# Fitting a minibinder to a helical patch on PptA

An exposed helical surface poses an awkward chemical problem. Its small nonpolar side chains offer little area to bury, while their charged and polar neighbors give up water only at a cost. The site here, on the bacterial phenylpyruvate tautomerase PptA, is such a mixture of alanines and larger hydrophobic residues with glutamates, glutamines and arginine.

The target sequence: MPLARIETRRVWAPEQVQAIIEAIYQAQREALKVPEDDRQIRFYSLPPEHFHVPPGKSENYTLVEITLFAGRSVDAKRALYSAIVRNLGALGIAANDVLVVVHEAPLENWGIRGGQAACDVELGFRLDV

The starting binder, 67 residues long: DSSIYAFFDAFMRGAENMSPSERRERLQNMMNLILAFIRSAIERGDKERAAQLFALYLELKKIKEEQ

Predicted structure:
Amino acid sequence: MPLARIETRRVWAPEQVQAIIEAIYQAQREALKVPEDDRQIRFYSLPPEHFHVPPGKSENYTLVEITLFAGRSVDAKRALYSAIVRNLGALGIAANDVLVVVHEAPLENWGIRGGQAACDVELGFRLDV
Amino acid sequence: DSSIYAFFDAFMRGAENMSPSERRERLQNMMNLILAFIRSAIERGDKERAAQLFALYLELKKIKEEQ
């Protein structure tokens, strides 16, 4: 359900990549309370010359983009940002090195369940949390 | 060995420049996250990973209790 894309400007060891992915997943579970979703998280490392950042950012800079069904409350988004920063901080990624961007798309912009628009199917969960 | 050491080393290096209260909070956050990792490993049937994570959890718990 949430689609996460993680971009870093360094290579992390494979186990660290899995830890970062799991940290984002757990933050989504905590803040968005979406049942029955599998994690949909993609991880990309980029060389620094292909990933320019403002002054004051380190090699650990991490961009997290998350696409959601439209309708989440601002409080849910605030909880999501806080949980991501806390969880990545536990893994040694400083808060100043984390940027989170949420993209919202209305239900008609999601093709699911074999090519159906999400607005045409019964989803079985709340969208406004 | 690289997976367990990577987590612990990154945590220990980041903690060097923190106040005591910040270190305790970060340590608790790390322990809570490891519990979630353990649950996920058990759900996947990855007993070896779960055991490794539990050992790390116990080590961090000892460190927290010594603070």

All structures and outcomes here are computed, and none has been checked by experiment. Each step mutates the working design, the best so far, and is compared with it. The starting binder has no reliably modelled position on the target.

## F11L+L33A

What comes of shrinking hydrophobic side chains in the binder's first and second helices? F11L+L33A is predicted to bind worse. Both mutations remove nonpolar surface, but neither version docks convincingly, so no contact explains the loss.

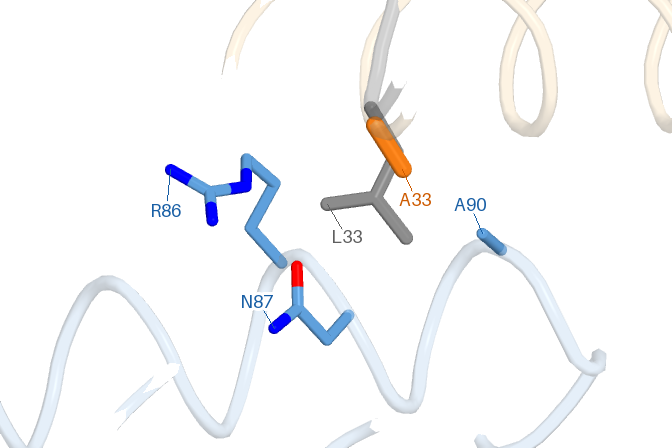
L33A near target R86, N87 and A90, with the old binder laid onto the new pose; in close-ups, old side chains are gray, new ones orange and target residues blue. These views use one predicted model apiece and draw its polar contacts as dashes; a bond that most other predictions lack is treated as absent in the text.

## S3Y+F37R

How does the binder fare with an aromatic ring added to helix 1 and another swapped for a charge in helix 2? The calculation disfavors S3Y+F37R. Placement remains uncertain, and the two effects cannot be separated.

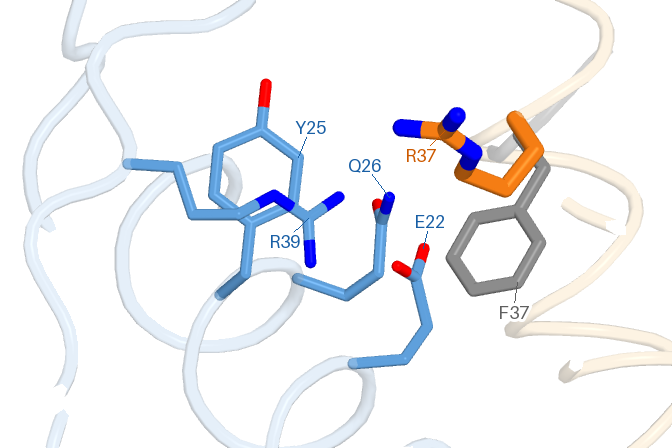
F37R with target E22, Y25, Q26 and R39, the old binder laid onto the new pose.

## S40N

Does a larger polar group suit binder position 40, in helix 2? S40N is a predicted loss. An amide offers more hydrogen-bonding options than a hydroxyl, but no dependable partner can be identified.

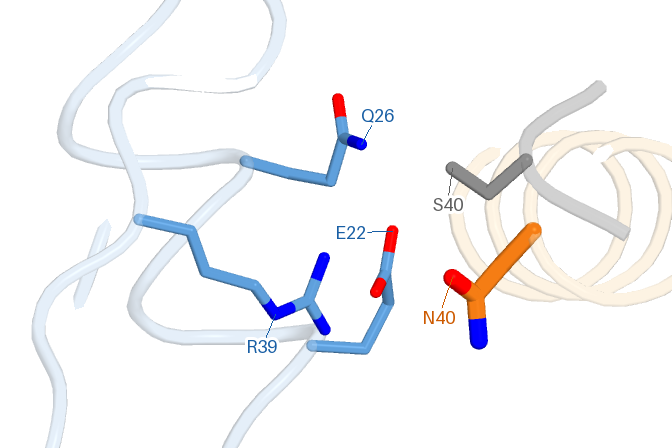
S40N beside target E22, Q26 and R39.

## R26A+L33I

What if helix 2 loses an arginine and has a leucine reshaped? R26A+L33I is predicted to bind worse. Isoleucine keeps leucine's size but branches nearer the backbone. With docking unresolved, neither mutation can be singled out.

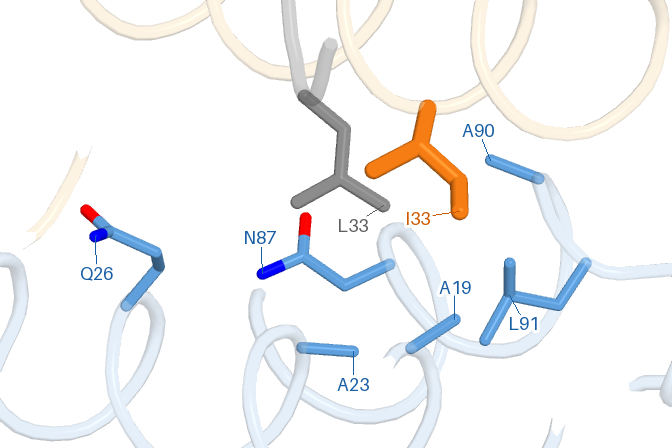
L33I with target A19, A23, Q26, N87, A90 and L91.

## F7W+R26K

What about a bigger ring in helix 1 and a different positive group in helix 2? F7W+R26K is disfavored by the calculation. Both mutations keep their chemical class, and there is no trustworthy interface to account for the result.

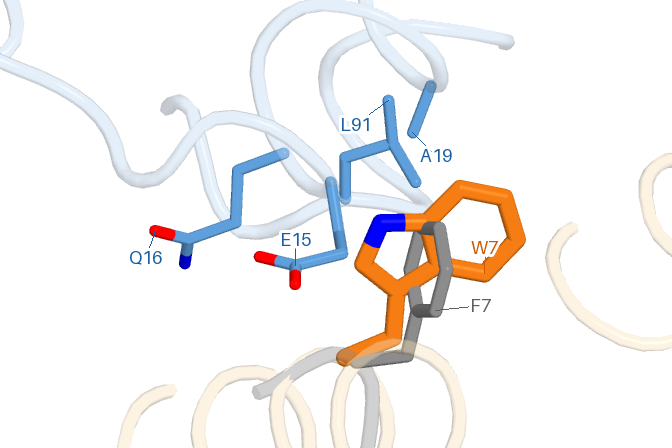
F7W alongside target E15, Q16, A19 and L91.

## N29Y+R49P

How do a tyrosine in helix 2 and a proline in helix 3 perform? N29Y+R49P gives a predicted loss. Proline lacks a backbone hydrogen-bond donor and can disturb a helix, though the unsettled pose leaves that a guess.

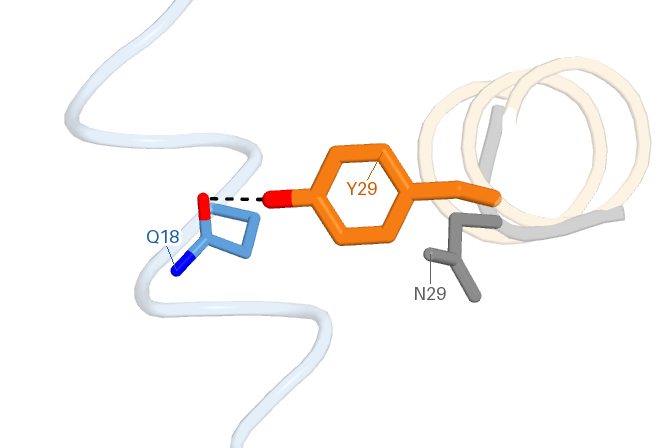
N29Y near target Q18, the old binder laid onto the new pose.

## S40E+R49Q

What does a more negative binder do? With S40E+R49Q, it is predicted to bind worse. Helix 2 gains an acid and helix 3 loses a base, but the model still cannot place the binder.

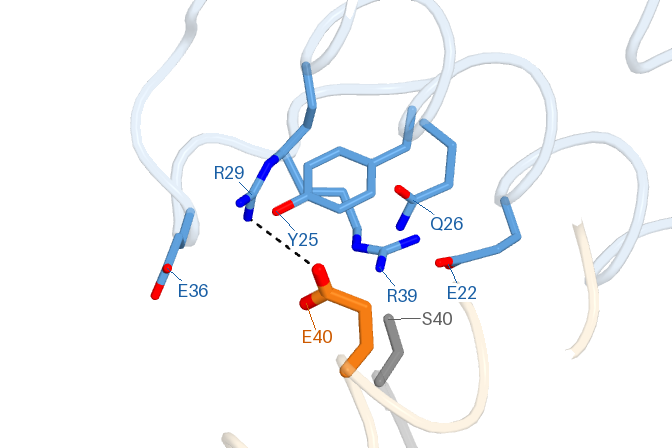
S40E with target E22, Y25, Q26, R29, E36 and R39.

## S40E

And the glutamate alone? S40E is also disfavored by the calculation, so this loss does not require R49Q. Again there are no reliable contacts to interpret.

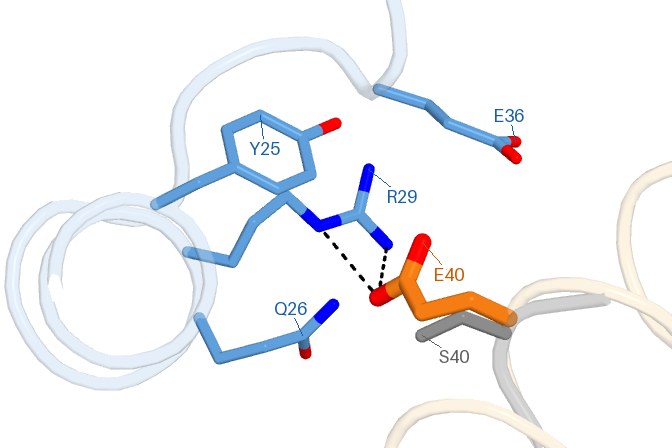
S40E with target Y25, Q26, R29 and E36, the old binder laid onto the new pose.

## M30F+L33I

What happens with stiffer hydrophobic side chains along helix 2? M30F+L33I is a predicted loss. A ring replaces flexible methionine one turn from the isoleucine, and the binder's position stays too vague to say why that matters.

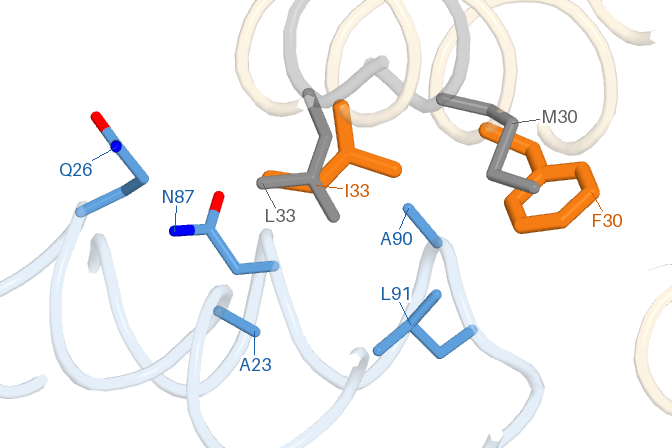
M30F and L33I with target A23, Q26, N87, A90 and L91.

## F37L+L53Y

What if helix 2 gives up a ring and helix 3 acquires one? F37L+L53Y is predicted to bind better and becomes the working design.

A credible pose now emerges. Binder L37 rests against target A19 and E22, while binder Y53 only grazes target E15. Leucine may fit this shallow surface more easily than phenylalanine and, unlike the arginine tried earlier, keeps it nonpolar. The mutations arrive together, so neither gets sole credit.

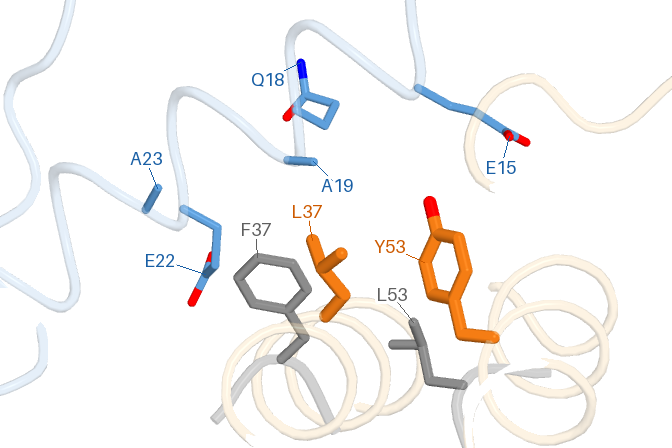
F37L and L53Y with target E15, Q18, A19, E22 and A23.

## R26Q

Does binder position 26 need its charge? R26Q leaves predicted binding about the same, and the working design keeps arginine.

Binder R26 donates a hydrogen bond to the backbone of target G89, whereas the shorter glutamine just brushes G89 and A90. That bond apparently contributes little, perhaps because water competes for the same groups.

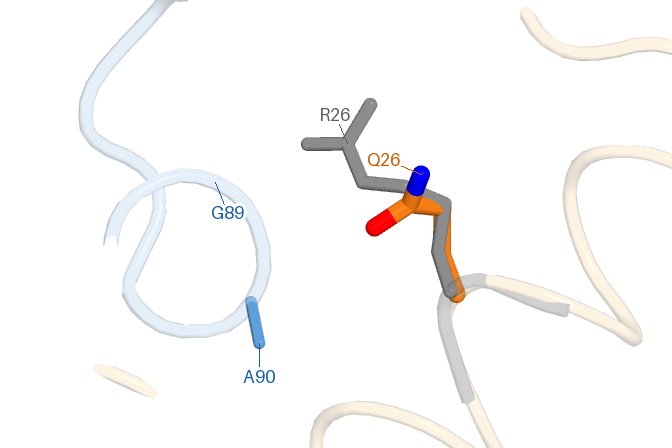
R26Q next to target G89 and A90.

## S40L

How does a hydrophobic residue fare at binder position 40? S40L brings a predicted gain and is carried forward.

The serine makes only glancing contact with target E22. Leucine lies against target Q18 and R39, and Q18 also picks up packing from binder L37 and a hydrogen bond from binder R44. The gain comes despite binder E43 approaching the like-charged target D37.

Long polar side chains have carbon-rich stems, which leucine plausibly covers better than serine does. The asparagine and glutamate losses are compatible with this, though they come from a binder with no settled pose.

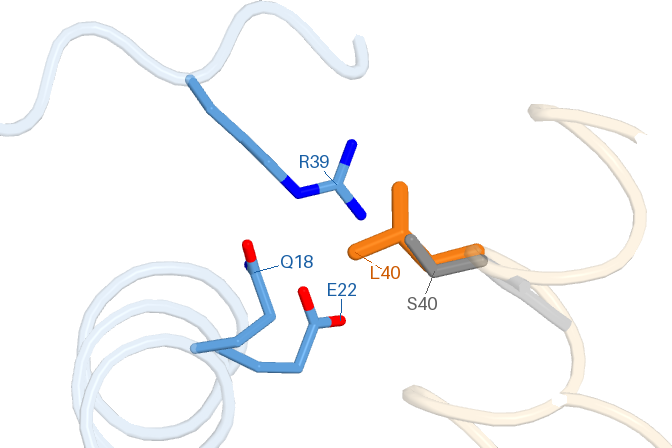
S40L with target Q18, E22 and R39.

## F7V+R26Q

What follows when a smaller residue in helix 1 accompanies the glutamine at 26? F7V+R26Q is predicted to bind worse.

Binder F7 spans target W12, Q16, A19 and L91, while valine reaches only Q16. Binder Q26 again gives up the bond to target G89 for faint contacts. Binder S3, I4 and L37 also lose interactions, although Y53 gains a hydrogen bond to target E15.

Since R26Q alone is about neutral in the previous working design, the missing ring is the likelier cause. Valine seems too short to bridge this hydrophobic patch.

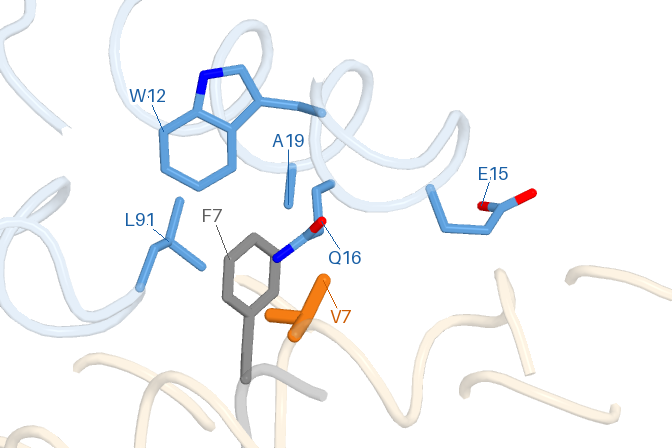
F7V with target W12, E15, Q16, A19 and L91.

## L40I+R49L

What is the effect of isoleucine at 40 and leucine at 49? The calculation strongly disfavors L40I+R49L.

In the working design, binder L40 packs against target Q18 and R39, and binder R49 forms a salt bridge with target E15. The variant has no dependable pose. Leucine cannot replace that charge pairing, but the altered branching at 40 could also be responsible.

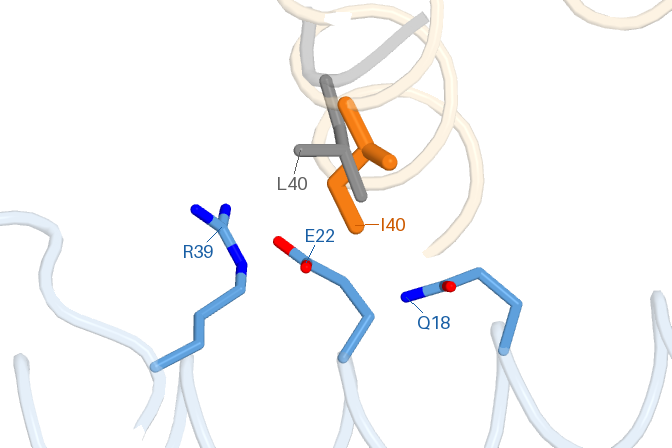
L40I with target Q18, E22 and R39, the variant laid onto the earlier design's pose.

## L40I+E43A

What if that isoleucine is paired with removing an acid from helix 2? L40I+E43A is a large predicted loss.

Alanine should relieve any repulsion between binder E43 and target D37, yet the binder no longer docks reliably. L40I is common to both large losses, suggesting that position 40 needs leucine's shape as well as its hydrophobicity. It is never tested alone, so this remains an inference.

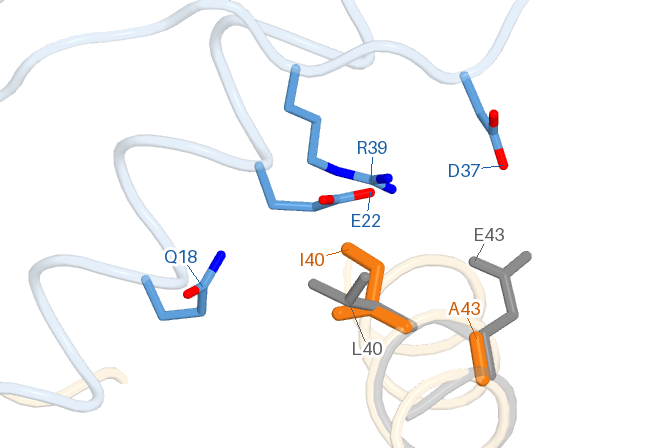
L40I and E43A with target Q18, E22, D37 and R39, the variant laid onto the earlier design's pose.

## N29A+L33I

How do alanine and isoleucine work a turn apart in helix 2? N29A+L33I is predicted to bind far better, and both mutations are kept.

Binder N29 packs against target R86, and the smaller alanine touches both R86 and N87. Binder I33 retains leucine's contacts with target E22, A23 and L91 and adds A19. Elsewhere, binder E25 and R26 settle against target R86 and G89, and a backbone hydrogen bond from binder S3 to target Q16 appears as one from binder I4 to target E15 disappears. Binder A36 and L37 lose contact with target Q26 and E22, respectively.

Alanine favors helices and may let this one sit closer, but its share of the gain is unknown. L33I also features in two earlier predicted losses, so any benefit probably depends on the surrounding residues.

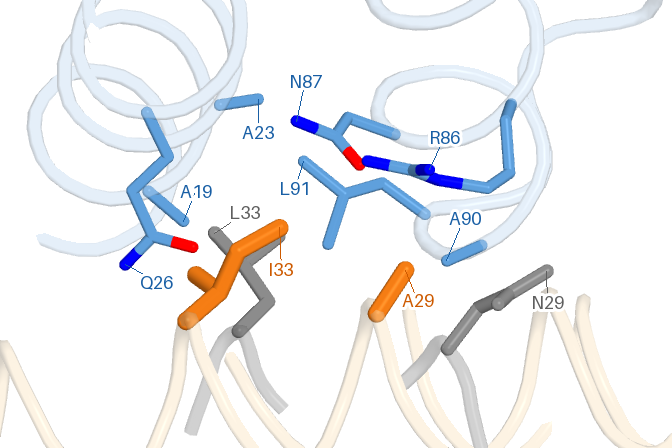
N29A and L33I with target A19, A23, Q26, R86, N87, A90 and L91.

## The resulting design

The best design overall carries N29A+L33I+F37L+S40L+L53Y. It has a confidently modelled interface and is predicted to bind far better than the start.

Its sequence: DSSIYAFFDAFMRGAENMSPSERRERLQAMMNIILALIRLAIERGDKERAAQYFALYLELKKIKEEQ

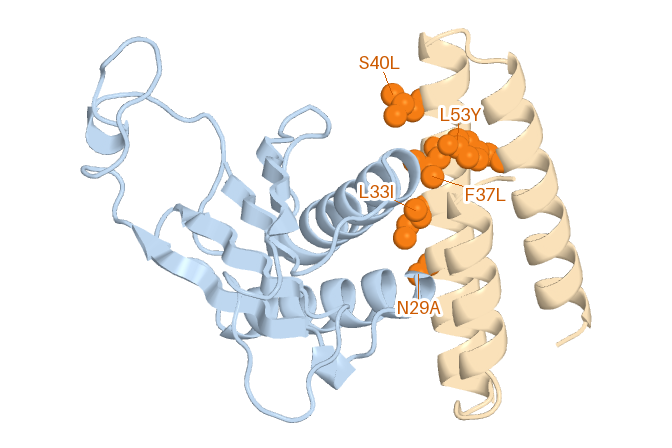
The whole final complex, with the target pale blue, the binder pale orange and side chains that differ from the start as orange spheres.

## What this target wants from a binder

The predictions favor a hydrophobic center over target A19, A23 and L91. Binder F7 supplies a ring that also reaches target W12, Q16 and I20, and binder I33 adds a branched aliphatic side chain. Along helix 2, the favored design has a small residue at 29 against target R86 and N87, methionine at 30 against target A90, and leucines at 37 and 40 covering target Q18.

At the edge, the modelled interface meets target E15 with a positive charge from binder R49 and hydrogen bonds from binder S2 and Y53, though their separate contributions are untested. Binder position 26 appears to accept either arginine or glutamine.

The calculations argue for caution about shrinking binder F7, replacing R49, or putting isoleucine, asparagine or glutamate at 40. Most of that evidence comes from paired mutations, and losses seen before a binder has a settled pose may not hold once it has one.